The target was a bacterial protein containing a KfrA N-terminal DNA-binding domain. Its site combined short helices with neighbouring loops, offering basic side chains, polar groups and some hydrophobic surface to an antibody Fv.

Target sequence: MACAALSRLDVKRARDSLVTQGQHPSIDELCIALGNVGSKTTIHRYLKELEEEEGAALARTGSLSDTIQDLSSAGGALG

Starting Fv: VH: EVQLVQSGAEVKKPGESLKISCKGSGYTFTEGDIGWVRQMPGKGLEWMGDIDTYNSNTYYSEKFKVQVTISADKSISTAYLQWSSLKASDTAMYYCARETEFTPNGLAYWGQGTLVTVSS VL: DIVMTQTPLSLSVTPGQPASISCRSSQSLFDSNAGNLLHWYLQKPGQSPQLLIYEASNRLEGVPDRFSGSGSGTDFTLKISRVEAEDVGVYYCMQTHDILLTFGQGTKVEIK

Structure prediction before any mutation:
């Protein structure tokens, strides 16, 4: 039986939901919340992508007023 | 029981192509990534890359990303490691490994290894 | 790539004595969702590698309790409280914090 593919958005929603409920979004909790679809590796990779994207967004909004680095985009990985 | 069975040893000449295989059994193939690890004679373990068997994305060590191609055929639960043109420096043992359920990318289930010898 | 540095590279141990292996990473291996993504492997002579310790300190089922892992961030240690003949082989640390995995160089453990 085919199951719906696990998406990055699914992982984001599950993470954000756990946080809203006051729970720590560990990989184990995310696996459970997602119905044990996909692997922990897939979830970990999506979380890394999300953290990088969110970190880049924060860097753009939080940079010093005289820096032009906001226009050069942030590409650093966040752990 | 999770098992990974690799194709047999290969003796090749420089410039030849090669595709070696890793067949998984005892689990649902899409639930565990398959990675490839090289061990040159007398040397340590080197991660070459892996394939996410769920979404088919591949990930390569910078060292190997133009050297080899990693692929999978989900219909027969098999992953592949492939060279288009072998070099003598490709002489090594090649392991496939599957991740464990306990930690992301924790390689716990290993094939028996495929010895590839490349010599003129 | 995250560089993993093991010390010592070779270790000769009297049976029944302790052994300690250090692994240092070029950047922190702590992940807020998964903990310290550092794992220890043993490759016995002529065999495929086997996982001993995952996430710094968790022993895999069936691994003797004389093996223990500790550390966090960039500095990790594998200890064998009493080395036995079956513990001979090469020990590797490996990180899964990065999408691109890396092994340490290995530590060869021998009985003298």
């Amino acid at each position: 039986m085919a199951c719906a593919a696990l998406s990055r958005l699914d992982v984001k929603r599950a993470r954000d939901s756990l946080v809203t409920q006051g729970q720590h979004p560990s990989i184990d909790e995310l696996c459970i919340a997602l119905g044990n679809v996909g692997s922990k590796t897939t979830i970990h990779r999506y979380l890394k992508e999300l953290e990088e994207e969110e970190g880049a967004a924060l860097a753009r909004t939080g940079s010093l007023s005289d820096t032009i680095q906001d226009l050069s985009s942030a590409g650093g990985a966040l752990g | 029981e999770v098992q990974l069975v690799q194709s047999g040893a290969e003796v090749k000449k420089p410039g030849e192509s090669l595709k070696i295989s890793c067949k998984g059994s005892g689990y649902t193939f899409t639930e565990g990534d398959i990675g490839w690890v090289r061990q040159m004679p007398g040397k340590g373990l080197e991660w070459m890359g892996d394939i996410d068997t769920y979404n088919s994305n591949t990930y390569y060590s910078e060292k190997f990303k133009v050297q080899v191609t990693i692929s999978a055929d989900k219909s027969i639960s098999t992953a592949y490691l492939q060279w288009s043109s072998l070099k003598a420096s490709d002489t090594a043992m090649y392991y496939c490994a599957r991740e464990t359920e306990f930690t992301p990318n924790g390689l716990a289930y290993w094939g028996q290894g495929t010895l590839v010898t490349v010599s003129s | 790539d995250i560089v993993m540095t093991q010390t010592p590279l070779s270790l000769s141990v009297t049976p029944g004595q302790p052994a300690s292996i250090s692994c240092r990473s070029s950047q922190s291996l702590f992940d807020s969702n998964a903990g310290n993504l550092l794992h220890w492997y043993l490759q016995k002579p002529g065999q495929s590698p086997q996982l001993l310790i995952y996430e710094a300190s968790n022993r895999l089922e069936g691994v003797p309790d004389r093996f223990s892992g500790s550390g966090s961030g960039t500095d990790f240690t594998l200890k064998i409280s009493r080395v036995e003949a079956e513990d001979v082989g090469v020990y590797y640390c490996m990180q899964t914090h990065d999408i691109l995995l890396t092994f340490g160089q290995g530590t060869k453990v021998e009985i003298k």

All structures and outcomes here were computed, and none was measured in a laboratory. Numbering runs sequentially along each chain; binder residues are labelled VH or VL, and unlabelled residues belong to the target.

In the starting design, which served as the first lead, VH Asp33 and VH Asp50 formed salt bridges with Arg45. CDR-H3 lay against Ser39, Lys40, Thr41 and His44, while the VL loops reached the stretch from His24 to Ile27 and the helix around Lys48.

## Variant 1: VH 59

VH p.Tyr59Phe left predicted binding about the same, so the start remained the current lead. Either ring rested against Arg45, suggesting that the tyrosine hydroxyl added little in this setting.

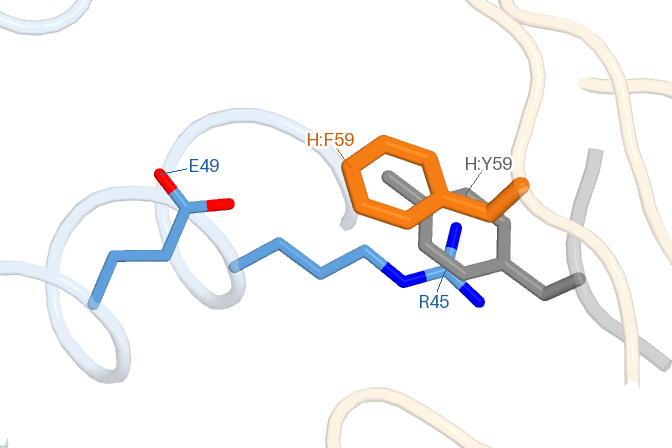
VH p.Tyr59Phe near Arg45 and Glu49, with the old side chain gray, the new one orange and target residues blue. Each close-up shows one of several predicted models, with close polar atoms joined by dashes; only those that persist from model to model count as bonds in the text.

## Variant 2: VH 104 and VL 32

VH p.Pro104Gly + VL p.Ser32Ala gave a comparable predicted binder and was not kept. Glycine gave up the proline's packing against Lys40 and His44, while VL 32 retained its hydrogen bond to His24, which needed only its backbone. The Fv shifted, and new hydrogen bonds from CDR-H2 to Tyr46 may have offset the losses.

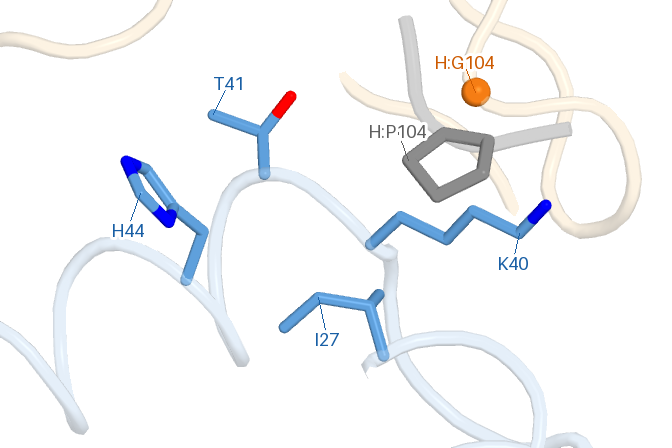
VH p.Pro104Gly with target Ile27, Lys40, Thr41 and His44.

## Variant 3: VH 54 and VL 33

With VH p.Tyr54Glu + VL p.Asn33Leu, predicted binding hardly moved, and the current lead stood. The new side chains lost hydrogen bonds to the backbones of Ala4 and Pro25, respectively. However, glutamate still touched Ala5, and leucine lay against Pro25, Ser26 and Leu47 while preserving the main-chain bond to Ile27.

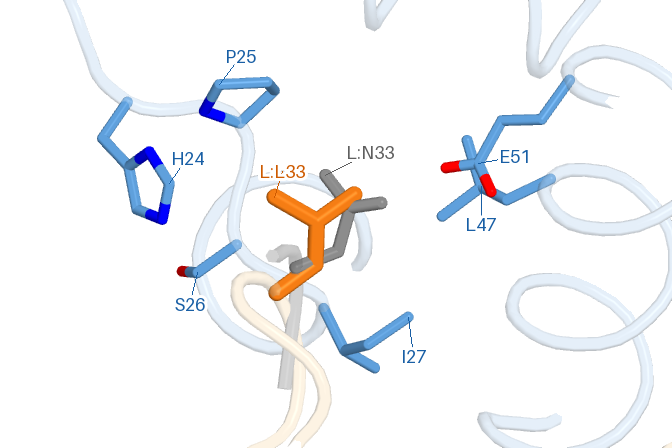
VL p.Asn33Leu beside target Pro25, Ser26, Ile27 and Leu47.

## Variant 4: VL 33 and VL 97

VL p.Asn33Leu + VL p.His97Gln was neither a better nor a poorer predicted binder and was set aside. Leucine again traded a hydrogen bond for packing, and glutamine lost the histidine's hydrogen bonds to His44 and Lys48. New contacts with His44 from VL Asp31 and VL Leu37 possibly compensated.

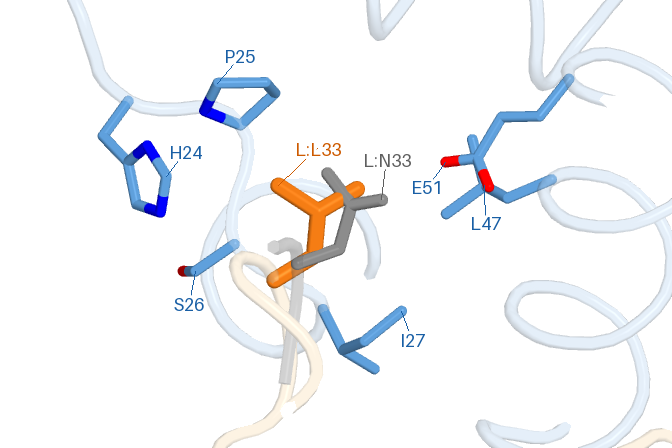
VL p.Asn33Leu with target His24 to Ile27 and Leu47.

## Variant 5: VH 104

VH p.Pro104Gln matched the current lead as a predicted binder and did not replace it. Glutamine kept contact with Lys40 and met Ile27 instead of His44. As with glycine, the rigid proline ring appeared dispensable.

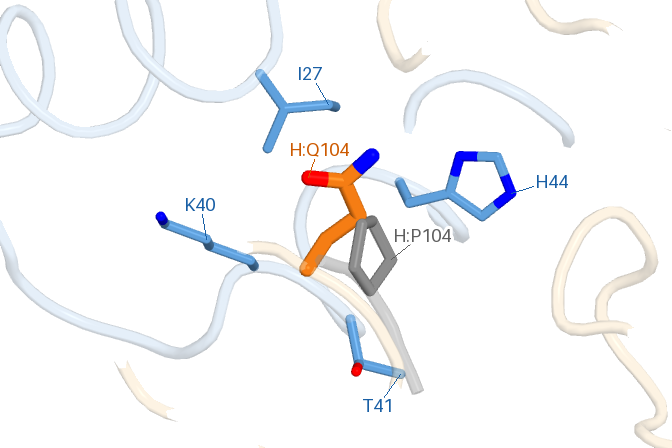
VH p.Pro104Gln among target Ile27, Lys40, Thr41 and His44.

## Variant 6: VL 37

Predicted binding was essentially unchanged by VL p.Leu37Pro, which was not retained. Leucine had only grazed His44, and proline made no lasting target contact, so there was probably little to lose.

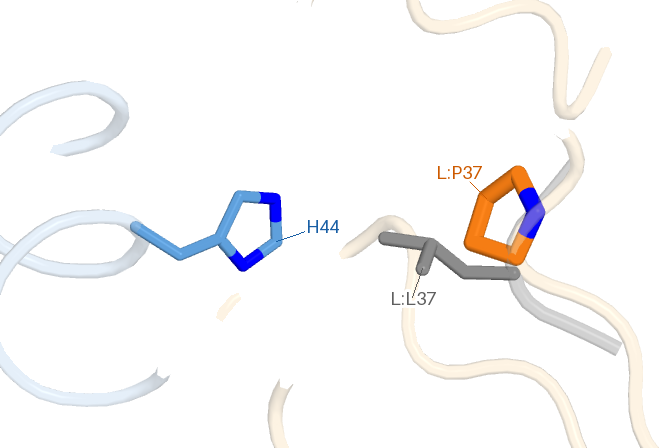
VL p.Leu37Pro next to target His44.

## Variant 7: VH 54

VH p.Tyr54Gly produced a better predicted binder and became the current lead. Tyrosine had hydrogen-bonded to the Ala4 backbone and leaned on Ala5, whereas glycine scarcely reached Ala5. Elsewhere, VH Asn55 gained a hydrogen bond to Tyr46, and the VL Ile99 backbone gained one to Arg45.

Both bonds had also appeared in neutral variants, so they were an incomplete explanation. Glycine's small size or flexibility may have let CDR-H2 settle more comfortably, which would fit the lack of benefit from the earlier pair containing glutamate here.

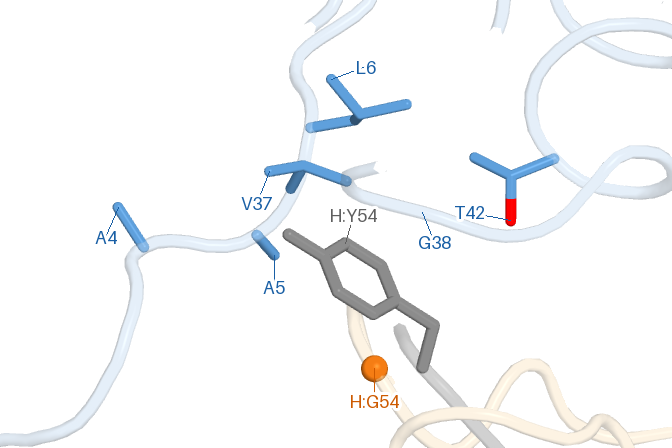
VH p.Tyr54Gly near target Ala4, Ala5, Leu6 and Thr42.

## Variant 8: VH 59 and VL 99

VH p.Tyr59Gln + VL p.Ile99Gln was a similar predicted binder to the current lead and went no further. Both positions lost their packing against Arg45, and the VH Asp50 salt bridge disappeared too. Although VL Asp31 gained a hydrogen bond to His44, the contacts did not readily explain this tolerance.

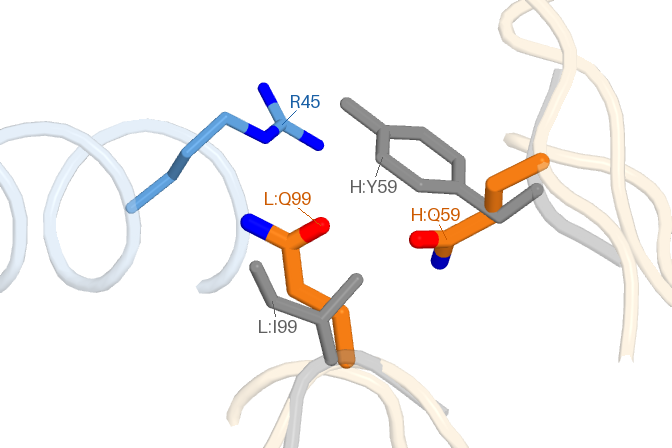
VH p.Tyr59Gln + VL p.Ile99Gln around target Arg45, with the old binder overlaid on the new arrangement.

## Variant 9: VH 59

VH p.Tyr59Arg made a poorer predicted binder and was dropped. A ring resting on Arg45 gave way to a positive charge close to it. VH Asp50 lost its salt bridge and VH Asp52 its bond to Thr42, but both losses had also accompanied glutamine without penalty. Charge repulsion was therefore the likelier cause.

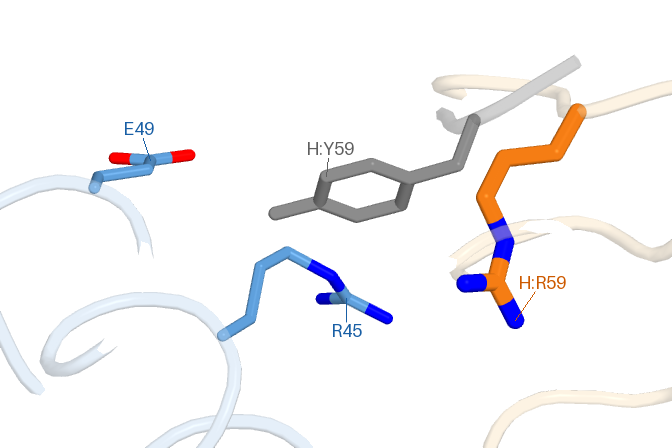
VH p.Tyr59Arg beside target Arg45 and Glu49.

## Variant 10: VH 55

After VH p.Asn55Asp, predicted binding stayed level, and asparagine was kept. Its hydrogen bond to Tyr46 gave way to glancing contact between aspartate and Ala5 and Tyr46, suggesting that this bond alone was not decisive.

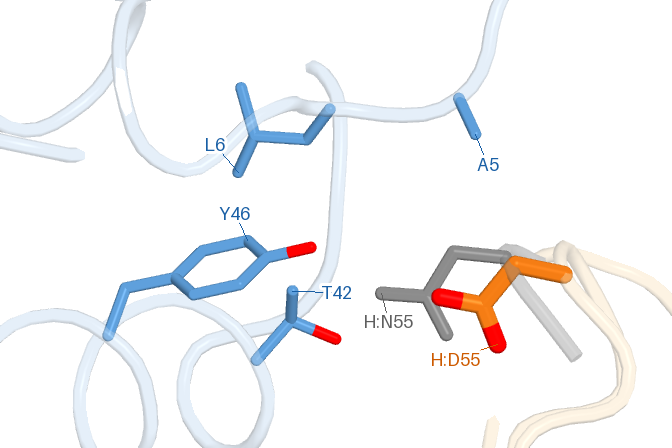
VH p.Asn55Asp with target Ala5, Leu6, Thr42 and Tyr46.

## Variant 11: VH 104

VH p.Pro104Tyr was a poorer predicted binder, leaving the current lead in place. Proline had fitted against Lys40 and His44, but tyrosine only brushed Lys40, and the VH Glu101 backbone lost its bond to that lysine. Since glycine and glutamine had been tolerated in the earlier lead, the aromatic ring may have been too bulky.

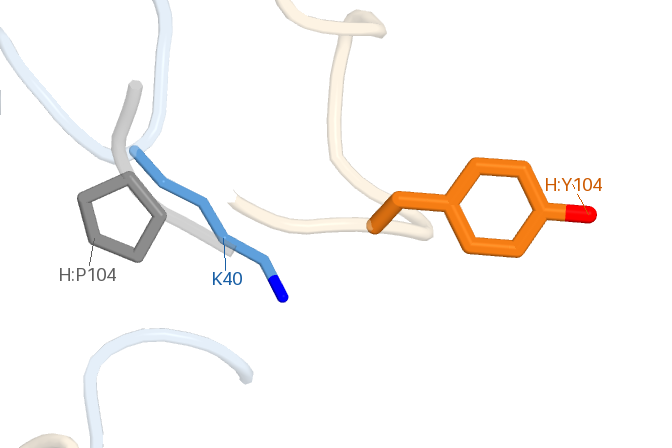
VH p.Pro104Tyr near target Lys40, with the old binder overlaid on the new arrangement.

## Variant 12: VL 33 and VL 37

Combining VL p.Asn33Leu + VL p.Leu37Asn yielded a poorer predicted binder, which was discarded. Leucine at VL 33 contacted Ile27, His44 and Leu47, but lost the hydrogen bonds to both Pro25 and Ile27. VL 37 remained in marginal contact with His44. The neutral variants with VL Leu33 had preserved the Ile27 main-chain bond, so its loss may have mattered, though neither edit was isolated.

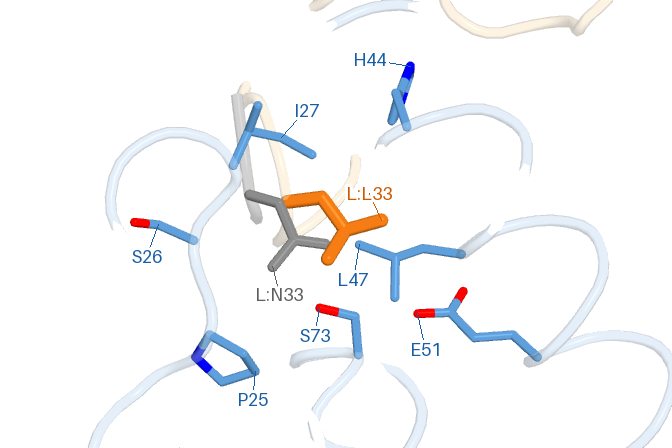
VL p.Asn33Leu among target Pro25, Ile27, His44 and Leu47.

## Variant 13: VH 105

VH p.Asn105Ala made no clear difference to predicted binding and was not adopted. Alanine kept both the backbone hydrogen bond and the packing with Thr41, so the amide seemed unnecessary in this lead.

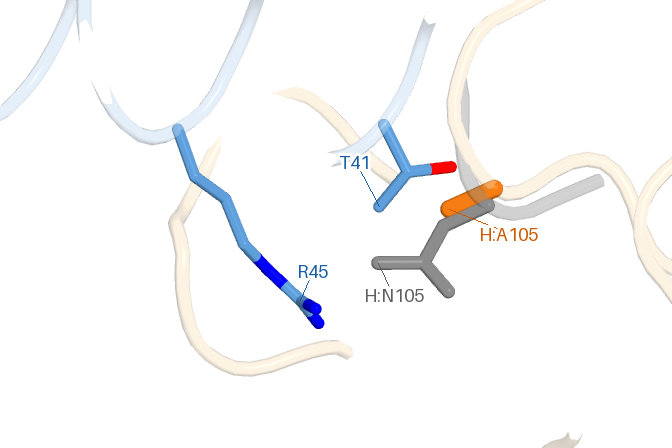
VH p.Asn105Ala near target Thr41 and Arg45.

## Variant 14: VH 101 and VL 34

VH p.Glu101Val + VL p.Ala34Ile gave a better predicted binder, and both edits entered the current lead. Glutamate had offered a backbone hydrogen bond to Lys40. Valine instead nestled against Cys31, Asn36 and Ser39 and formed a main-chain bond with Gly38. At VL 34, where alanine had hardly reached Ile27, isoleucine pressed against Ile27 and His44.

Branched hydrophobic side chains plausibly filled space at both places, outweighing losses that included the VH Asp33 salt bridge to Arg45. Their separate contributions remained unknown.

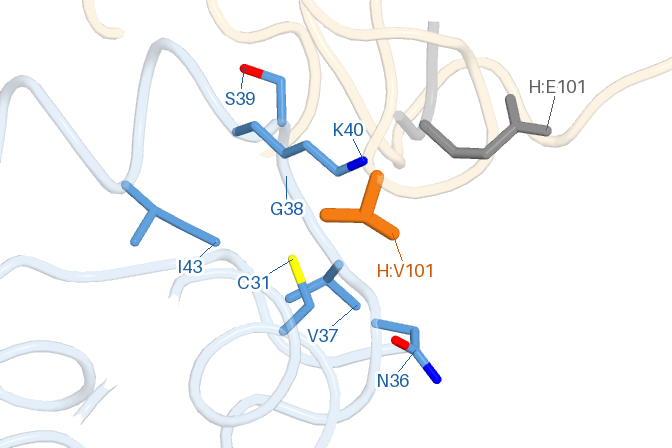
VH p.Glu101Val with target Cys31, Asn36, Gly38 and Ser39, the old binder overlaid on the new arrangement.

## Variant 15: VH 57

With VH p.Asn57Asp, the design became a better predicted binder and took over as the current lead. Aspartate preserved the asparagine's hydrogen bond to Tyr46 and added a salt bridge with Arg8. Because the two side chains are nearly the same shape, the complementary charge probably supplied the gain.

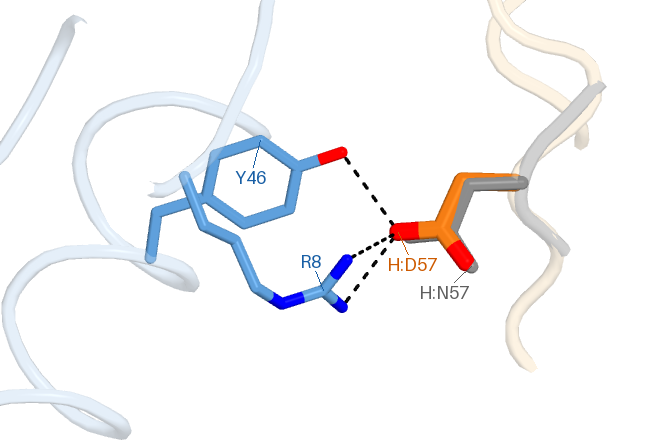
VH p.Asn57Asp beside target Arg8 and Tyr46.

## Variant 16: VH 32

VH p.Gly32Tyr was a far poorer predicted binder and was rejected. Glycine had just skimmed Gly38, and tyrosine did no more at Ser39. Elsewhere, VH Asp57 lost its salt bridge with Arg8 and VH Asn55 its bond to the Leu6 backbone, although VH Asp33 regained Arg45. The large ring may have disturbed how the VH loops sat on the target.

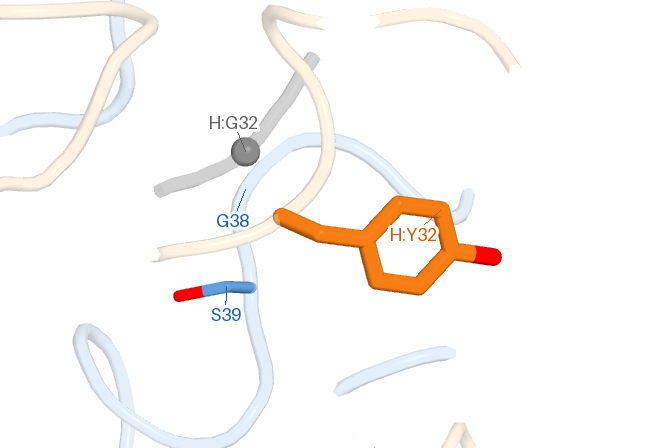
VH p.Gly32Tyr near target Gly38 and Ser39.

## Variant 17: VH 31 and VH 105

VH p.Glu31Ala + VH p.Asn105Ile resulted in a poorer predicted binder, so the current lead held. VH 31 had only faint contact with Gly38 before and after. Isoleucine lay against Lys40 and Thr41 but lacked the hydrogen bond that the asparagine side chain made to Thr41 in this lead. Alanine had been tolerated when the bond came from the backbone, so the amide may have gained importance, though the VH 31 edit could also have contributed.

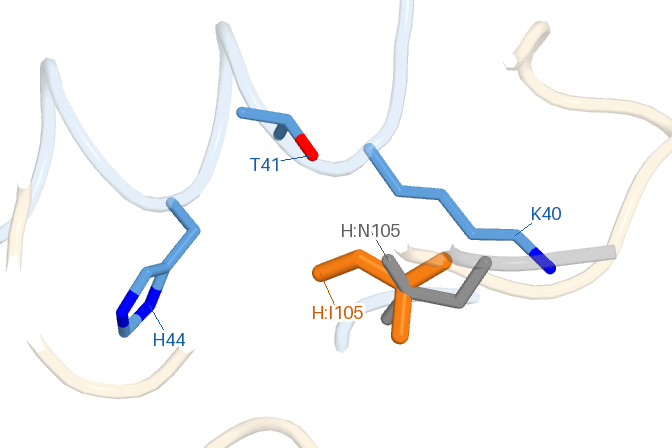
VH p.Asn105Ile with target Lys40, Thr41 and His44.

## What the predictions favored

The best design overall was variant 15, a far better predicted binder than the start, with a confidently modelled interface. It carried VH p.Tyr54Gly + VH p.Asn57Asp + VH p.Glu101Val + VL p.Ala34Ile.

Final Fv: VH: EVQLVQSGAEVKKPGESLKISCKGSGYTFTEGDIGWVRQMPGKGLEWMGDIDTGNSDTYYSEKFKVQVTISADKSISTAYLQWSSLKASDTAMYYCARETVFTPNGLAYWGQGTLVTVSS VL: DIVMTQTPLSLSVTPGQPASISCRSSQSLFDSNIGNLLHWYLQKPGQSPQLLIYEASNRLEGVPDRFSGSGSGTDFTLKISRVEAEDVGVYYCMQTHDILLTFGQGTKVEIK

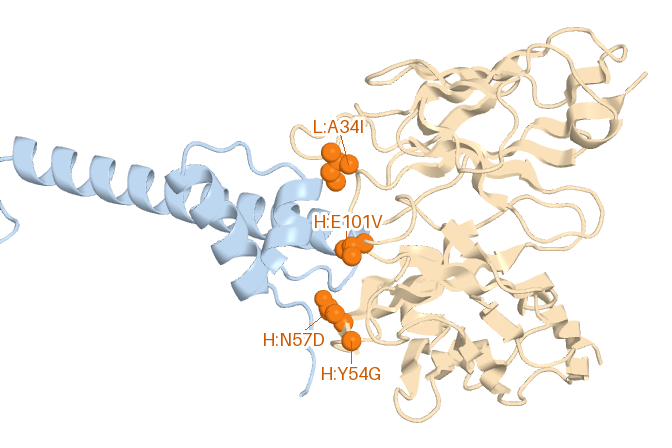
The whole final complex, with the target pale blue, the binder pale orange and side chains that differ from the start as orange spheres.

The predictions favored acidic side chains facing the target's arginines: VH Asp57 at Arg8, with VH Asp50 retained at Arg45. VH Tyr59 contacted both arginines, although other uncharged residues had been tolerated there in earlier leads. Polar groups on VH Asp33, VH Glu99 and VH Asn105 held the segment from Ser39 to Thr42.

Around these contacts, the models preferred branched hydrophobic residues at VH 101 and VL 34, tested only together, against Cys31 and Asn36 on one side and Ile27 and His44 on the other. Backbone hydrogen bonds from VL 32, VL 33, VL 97 and VL 99 completed the interface. Glycine was favored at VH 32 and VH 54, where room or flexibility seemed to count for more than direct contact.

The predictions argued against a positive charge at VH 59, against the paired edits that removed hydrogen bonds to Ile27 or Thr41, and against a bulky aromatic ring at VH 104 or, above all, VH 32.